# Minibinder design against a bacterial death-on-curing family toxin

The target is a bacterial type II toxin-antitoxin system death-on-curing family toxin.

Target sequence: MIGLTEAHVIMIHDDVINSNELQGLASDKSLASCIDRIDKRIDYALIGDVYHLAACYAAFIAQAHAFNDANKRTAFAAMDMILALNGIELEYDPVIAGDMIISIVTGQVDENDLAAWLRKQ

Starting binder sequence: MREAYERIRRRLREEEGFSEEELRRADVFFAVFEAVSGLVEELDPERLERVAPHLQDYVFVANWR

Computed backbone of the complex, before any changes:
């Protein structure tokens, strides 16, 4: 399974954020720790498939709030990139995927729910 | 890989009507995709063509609230 580094997630974030929004990393959060949690799950064989991996990136980035702004957009874009890098030919409704990510932040669903939804698409 | 992306980029401009700003966002998607693909495995150039819908979703994410 192909993942993303912290540097790649920052590149995505800096592209999807608007210039009038608050740039950069939040002072009290660690993106590196967020990415490390995912890498450890891969190392311990706790990621079942690519859909689960993509959902972990979406959920962990959105919940970590490691950026000042654009955390949910970055989470979506990272998930989408993971699916593409791992060769998943999936056509999903991006509005519904975005709503799922919002629901993860509010605690209504988790990354397992998002992975299950991706598999049905 | 680059030739496959140039075909996709031309389609986005000509068929989907992407602005220069949207095409610049697509270029970032490709840059990340190419960089990661080159580090972990050699990927067949046609993979990018098969996953082009993800590139389009990436470009529109900036309009998402």
């Amino acid at each position: 399974m192909i993942g993303l580094t912290e540097a790649h997630v920052i590149m995505i974030h800096d592209d999807v954020i608007n210039s009038n929004e608050l740039q950069g990393l939040a002072s009290d959060k660690s993106l590196a720790s967020c990415i490390d949690r995912i890498d450890k799950r891969i190392d311990y064989a706790l990621i079942g498939d690519v859909y689960h991996l993509a959902a972990c990136y979406a959920a962990f980035i959105a919940q970590a709030h490691a950026f000042n702004d654009a955390n949910k957009r970055t989470a979506f874009a990272a998930m989408d990139m993971i699916l593409a890098l791992n060769g998943i030919e999936l056509e999903y409704d991006p509005v519904i995927a975005g709503d799922m990510i919002i629901s993860i932040v509010t605690g209504q669903v988790d990354e397992n729910d998002l992975a299950a939804w991706l598999r049905k698409q | 890989m680059r030739e496959a992306y140039e075909r996709i980029r031309r389609r986005l401009r000509e068929e989907e009507g992407f602005s220069e700003e949207e095409l610049r966002r697509a270029d970032v998607f490709f840059a990340v995709f190419e960089a990661v693909s080159g580090l972990v495995e050699e990927l067949d150039p046609e993979r990018l063509e098969r996953v082009a819908p993800h590139l389009q979703d990436y470009v529109f994410v900036a309009n998402w609230r």

All structures and binding effects here are predicted rather than measured, so experiments could show something different.

## The face toward the target's His8 to Val16

The first candidate makes Tyr58Leu in binder helix 3, and predicted affinity falls relative to the starting design, which is the reference until a candidate beats it. Tyr58 hydrogen bonds to the target's Asp15 and rests against its Ile12, Val16 and Ala77. Leucine, shorter and without a hydroxyl, keeps no lasting contact, which suggests that hydrophobicity alone is not enough here.

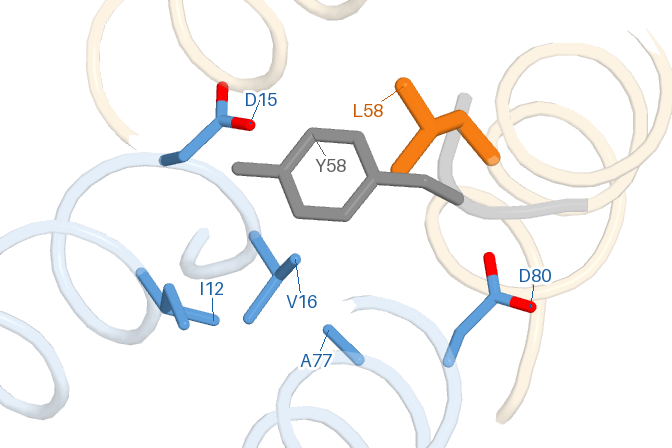
Tyr58Leu, with the old side chain in gray, the new one in orange, and target residues Ile12, Asp15, Val16, Ala77 and Asp80 in blue. In every panel, a dashed line is a polar contact in that particular model; a bond that most other predictions lack is treated as absent in the text.

Val28Ile/Ala62Leu, in helices 2 and 3 respectively, comes out behind in the prediction. Ile28 lies against the target's Asp15 just as valine does, while Leu62 settles onto the target's Val16, which alanine only grazes. The added contact does not explain the decline, and the effects of the two edits cannot be separated.

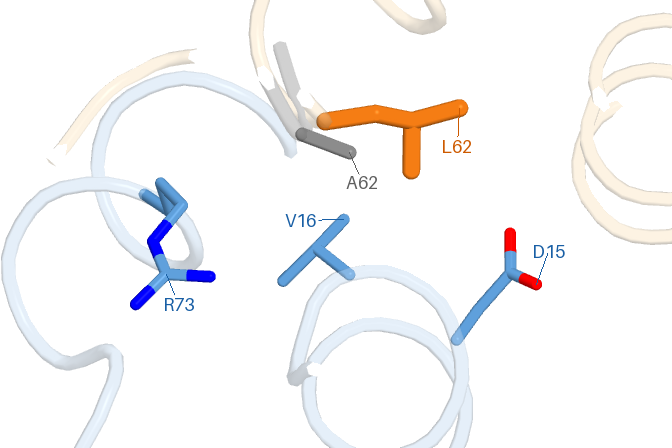
Ala62Leu beside the target's Asp15, Val16 and Arg73.

Ala62Met on its own is expected to hurt binding. Methionine reaches the target's Asp15 and Val16, making more contact than alanine. Both candidates with a larger residue at position 62 trail the reference, so a small one may suit it, perhaps because nonpolar bulk shields the charge of the target's Asp15 from water.

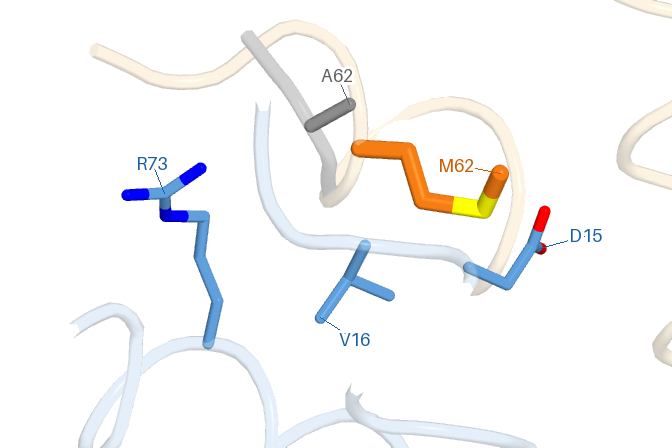
Ala62Met with target residues Asp15, Val16 and Arg73.

With Val36Trp in helix 2, predicted affinity falls sharply. Valine fits against the target's His8 and Leu85, whereas the tryptophan variant cannot be placed reliably on the target. Its contacts are therefore unknown, but a plausible reading is that the large indole ring has no room here.

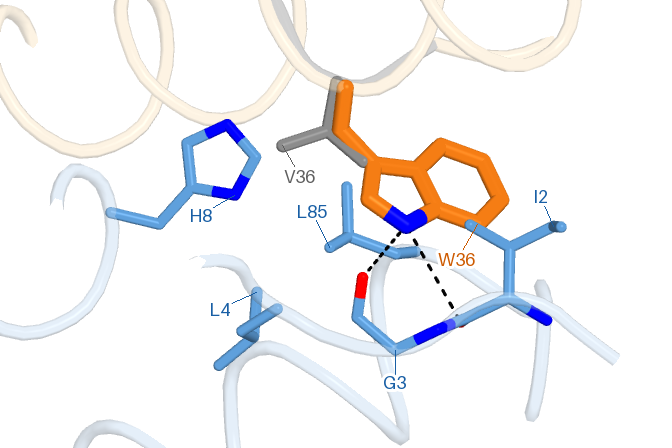
Val36Trp near the target's Ile2, Gly3, Leu4, His8 and Leu85.

## Around the target's Asp80 to Tyr92

Leu43Met/Arg50Met, which alters a binder loop and helix 3, leaves predicted affinity about the same. Leu43 only brushes the target's Leu85, and Met43 has no stable partner. Arg50 forms a salt bridge with the target's Glu89, which neutral Met50 hardly reaches. The bridge thus appears to add little, as is common for charge pairs exposed to water. Neither edit is kept.

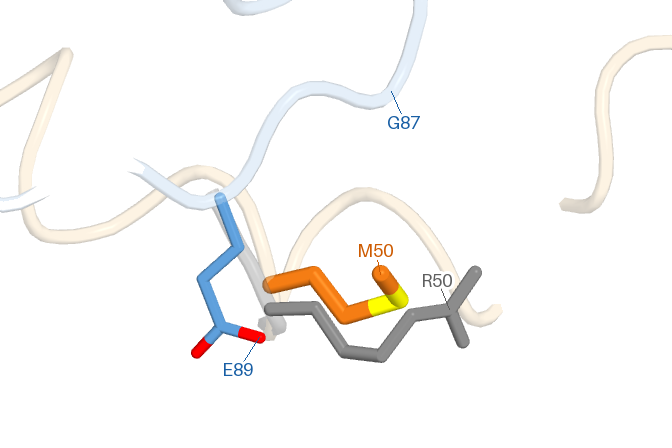
Arg50Met next to the target's Gly87 and Glu89.

Predicted affinity decreases with Glu34Leu/His54Leu. Position 34, in helix 2, has no persistent target contact in either form. His54, in helix 3, sits among the target's Asp80, Leu83, Ala84 and Tyr92 and hydrogen bonds to its Asp80 and the backbone of its Ile88. Leucine preserves the packing but cannot form those bonds. Their loss is a likely cause, although an effect of Glu34Leu cannot be excluded.

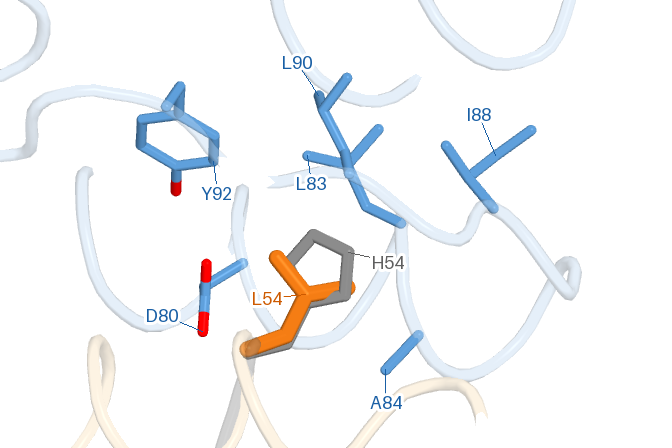
His54Leu among target residues Asp80, Leu83, Ala84, Ile88 and Tyr92.

Phe33Tyr, in helix 2, comes out ahead in the prediction and becomes the reference. Either ring covers the same hydrophobic patch, the target's Met81, Ala84 and Leu85. The added hydroxyl forms no modelled hydrogen bond to the target, so the contacts leave the gain unexplained.

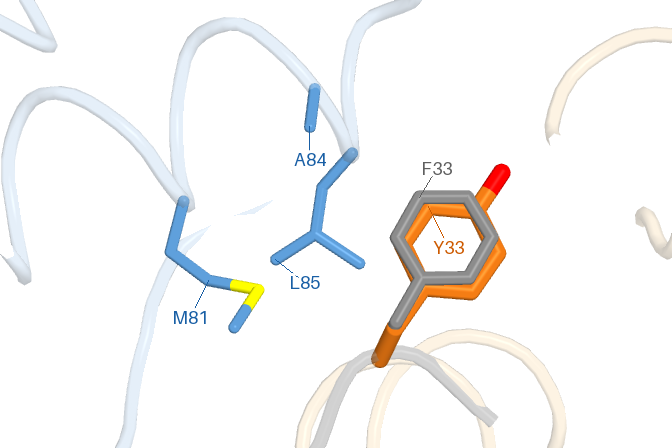
Phe33Tyr against the target's Met81, Ala84 and Leu85.

Leu55Gln, in helix 3, is expected to hurt binding severely. Leu55 makes only glancing contact with the target's Asp80, yet with glutamine the prediction finds no dependable binding arrangement. The leucine may support the binder's own fold, in which case a polar amide could unsettle the helices that present the interface.

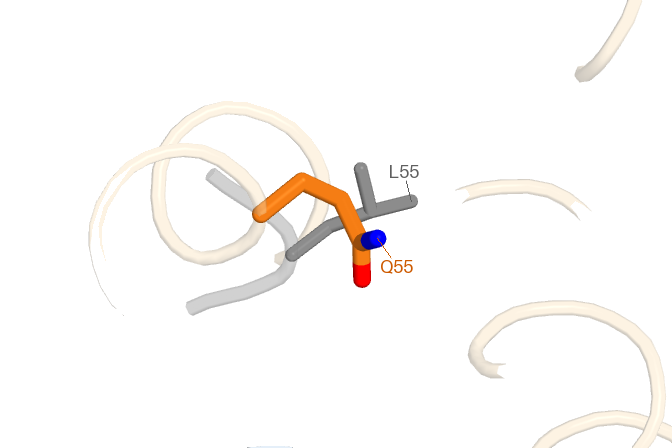
Leu55Gln, with no target residue close enough to be drawn.

Predicted affinity rises with Asp57Thr, also in helix 3. Asp57 touches the target's Phe76 but holds a negative charge close to the target's Asp80. Neutral threonine stays on Phe76 and also fits against the target's Asp80 and Tyr92, while the binder's Val61 and Trp64 gain contacts with the target's Ala77 and Ile102, respectively. Relief of charge repulsion and closer packing probably both contribute. The reference now carries Phe33Tyr/Asp57Thr.

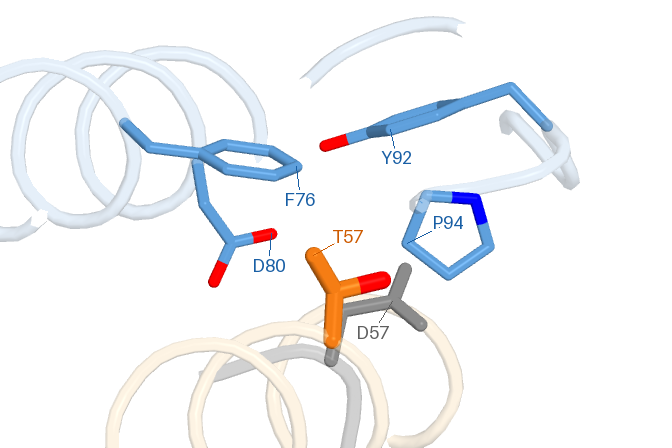
Asp57Thr with the target's Phe76, Asp80, Tyr92 and Pro94.

Leu39Glu/His54Tyr comes out far behind in the prediction. Binder position 39 lies in a loop and holds no lasting target contact before or after. Tyr54 retains histidine's packing and its hydrogen bond to the backbone of the target's Ile88, gives up the bond to the target's Asp80, and reaches its Tyr92. That modest exchange does not readily explain so large a drop. A charge in place of Leu39 might disturb the binder itself, but this candidate alone cannot assign the cause.

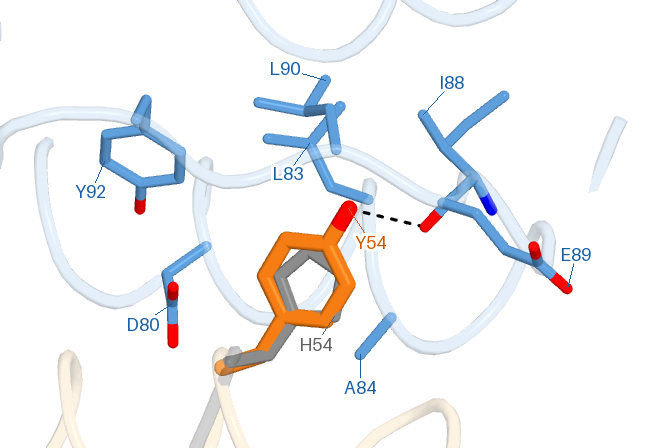
His54Tyr surrounded by target residues including Asp80, Leu83, Ala84, Ile88 and Tyr92.

## Along binder helices 2 and 3

With Ala35Leu in helix 2, predicted affinity decreases. Alanine just skims the target's His8, whereas leucine leans on its Met11. Meanwhile the binder's Val32 loses contact with the target's Ile12, and the binder's Arg50 loses its salt bridge. The extra bulk may shift how the binder sits, costing more than the new contact provides.

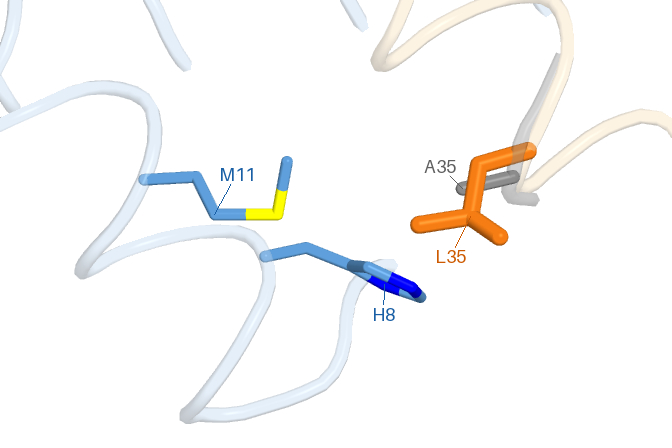
Ala35Leu beside the target's His8 and Met11.

Tyr58Val is expected to hurt binding. In the reference, Tyr58 lies on the target's Val16 and Ala77, and hydrogen bonds to the target's Asp15 through its side chain and Asp80 through its backbone. Valine scarcely reaches the target, and the salt bridge from the binder's Arg25 to the target's Asp15 also disappears. As with leucine, a shorter aliphatic side chain seems unable to span the gap.

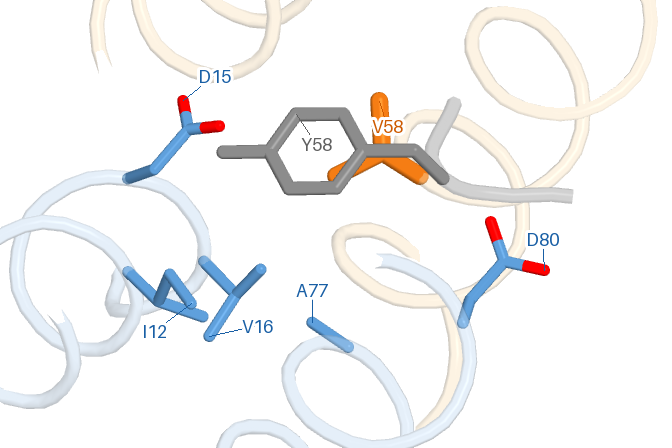
Tyr58Val with target residues Ile12, Asp15, Val16, Ala77 and Asp80.

Leu48Ile, in helix 3, comes out behind in the prediction. Neither side chain has a stable contact with the target, so the interface offers no explanation. Isoleucine branches closer to the backbone and may suit the helix, or the binder's internal packing, less well.

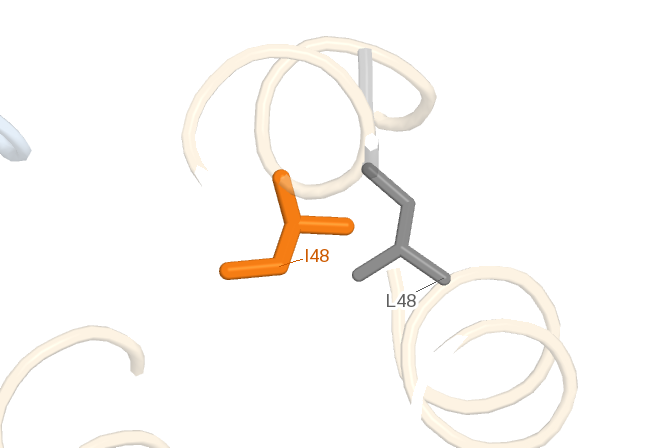
Leu48Ile, with no target residue near enough to appear.

Predicted affinity is essentially unchanged by Pro53Met in helix 3, and the reference keeps its proline. Pro53 touches the target's Glu91, and methionine extends that contact to its Glu89. Laying a nonpolar side chain over charged, flexible glutamates probably earns little.

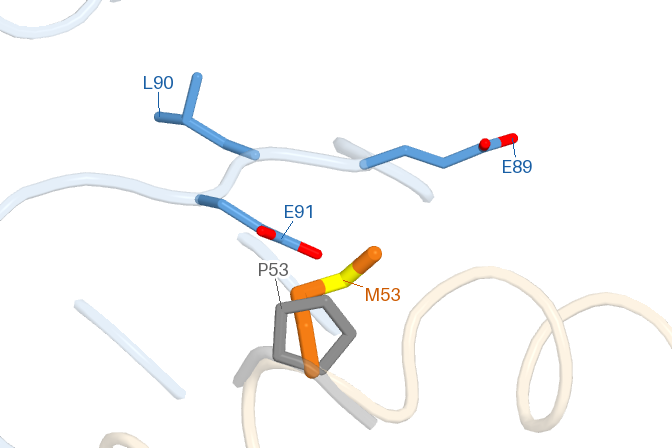
Pro53Met alongside the target's Glu89, Leu90 and Glu91.

With Tyr58Ser/Val61Glu, both in helix 3, predicted affinity falls steeply. Serine loses tyrosine's hydrogen bonds and packing, leaving only a faint touch on the target's Asp80. Val61 nestles against the target's Arg73, Phe76 and Ala77, of which glutamate retains just Phe76. Removing the large ring and putting a charge on a largely nonpolar patch could each be costly, though their shares are unknown.

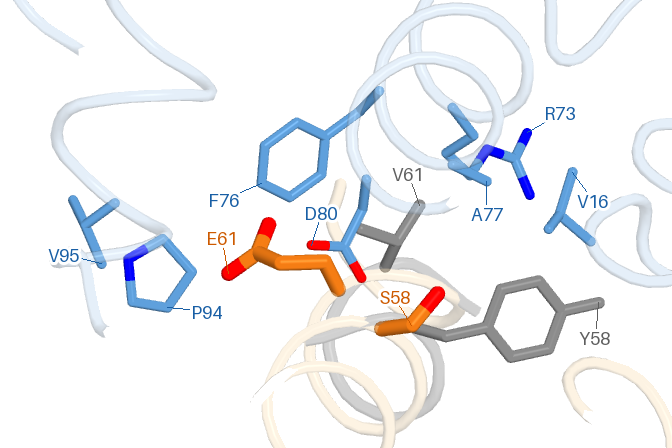
Tyr58Ser/Val61Glu with target residues including Val16, Arg73, Phe76, Ala77 and Asp80.

## Near the target's Leu85 and Ile88

Predicted affinity increases with Val36Ala/His54Tyr, and both edits join the reference. Ala36 stays against the target's Leu85 but lets go of its His8. Tyr54 keeps histidine's contacts with the target's Asp80, Leu83 and Ala84 and the hydrogen bond to its Ile88 backbone. It trades the hydrogen bond to Asp80 for added packing against the target's Ile88 and Tyr92.

The larger ring may fill this site better while still donating a hydrogen bond, which leucine cannot do, and alanine may ease a tight fit at position 36. Neither edit is tested alone, so the credit belongs to the pair. Since His54Tyr is compatible with a gain here, the earlier drop with Leu39Glu/His54Tyr likely reflects either Glu39 or a need for Ala36 alongside the tyrosine.

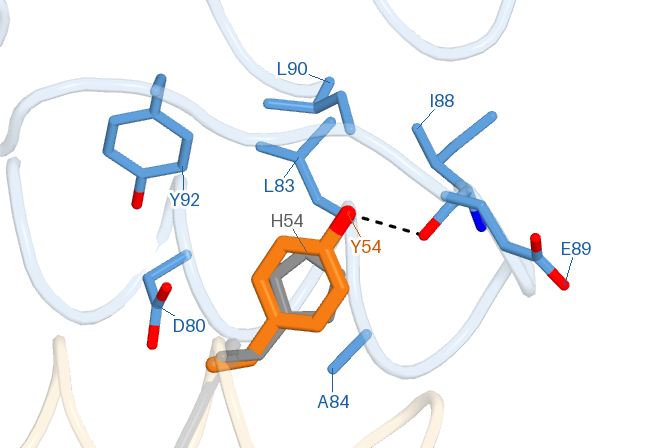
His54Tyr amid the target's Asp80, Leu83, Ala84, Ile88 and Tyr92.

Arg47Ile, in helix 3, comes out about level in the prediction and is not kept. In the starting design Arg47 hydrogen bonds to the backbone of the target's Leu85, but in the current reference it has no lasting target contact. Isoleucine makes none either, consistent with the lack of effect.

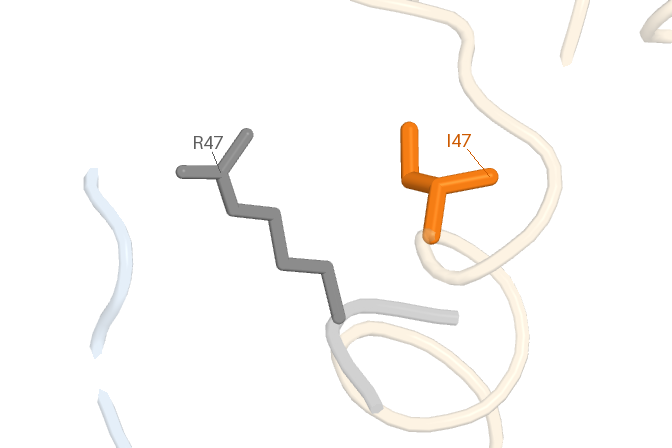
Arg47Ile, with no target residue within drawing range.

## The whole interface

The best design carries Phe33Tyr/Val36Ala/His54Tyr/Asp57Thr and comes out far ahead of the start in the prediction, with a confidently modelled interface.

Final binder sequence: MREAYERIRRRLREEEGFSEEELRRADVFFAVYEAASGLVEELDPERLERVAPYLQTYVFVANWR

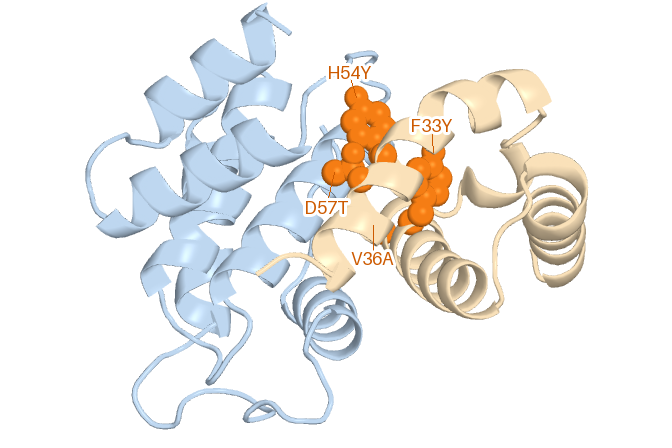
The final complex, with the target in pale blue, the binder in pale orange, and the side chains that differ from the start as orange spheres.

The predictions favor a binder that covers the target's nonpolar patches with two helices and supplies well-placed hydrogen bonds. On helix 2, Phe29, Val32, Tyr33 and Ala36 together cover the target's Met11, Ile12, Met81, Ala84 and Leu85, while Arg25 pairs with its Asp15. Tyrosine is preferred to phenylalanine at position 33, and small side chains suit positions 35 and 36.

On helix 3, the predictions favor a ring that can donate a hydrogen bond at position 54, with tyrosine doing best when paired with Ala36. Position 57 prefers a small neutral residue such as threonine, and position 58 a tyrosine, which can reach the target's Asp15. The binder's Phe60, Val61 and loop residue Trp64 complete the interface with hydrophobic packing around the target's Phe76.

The predictions disfavor extra bulk at binder positions 35, 36 and 62, shorter side chains at 58, and negative charge at 57 and possibly 61. They also favor keeping Leu48, Leu55 and perhaps Leu39, even though these binder residues have little or no contact with the target.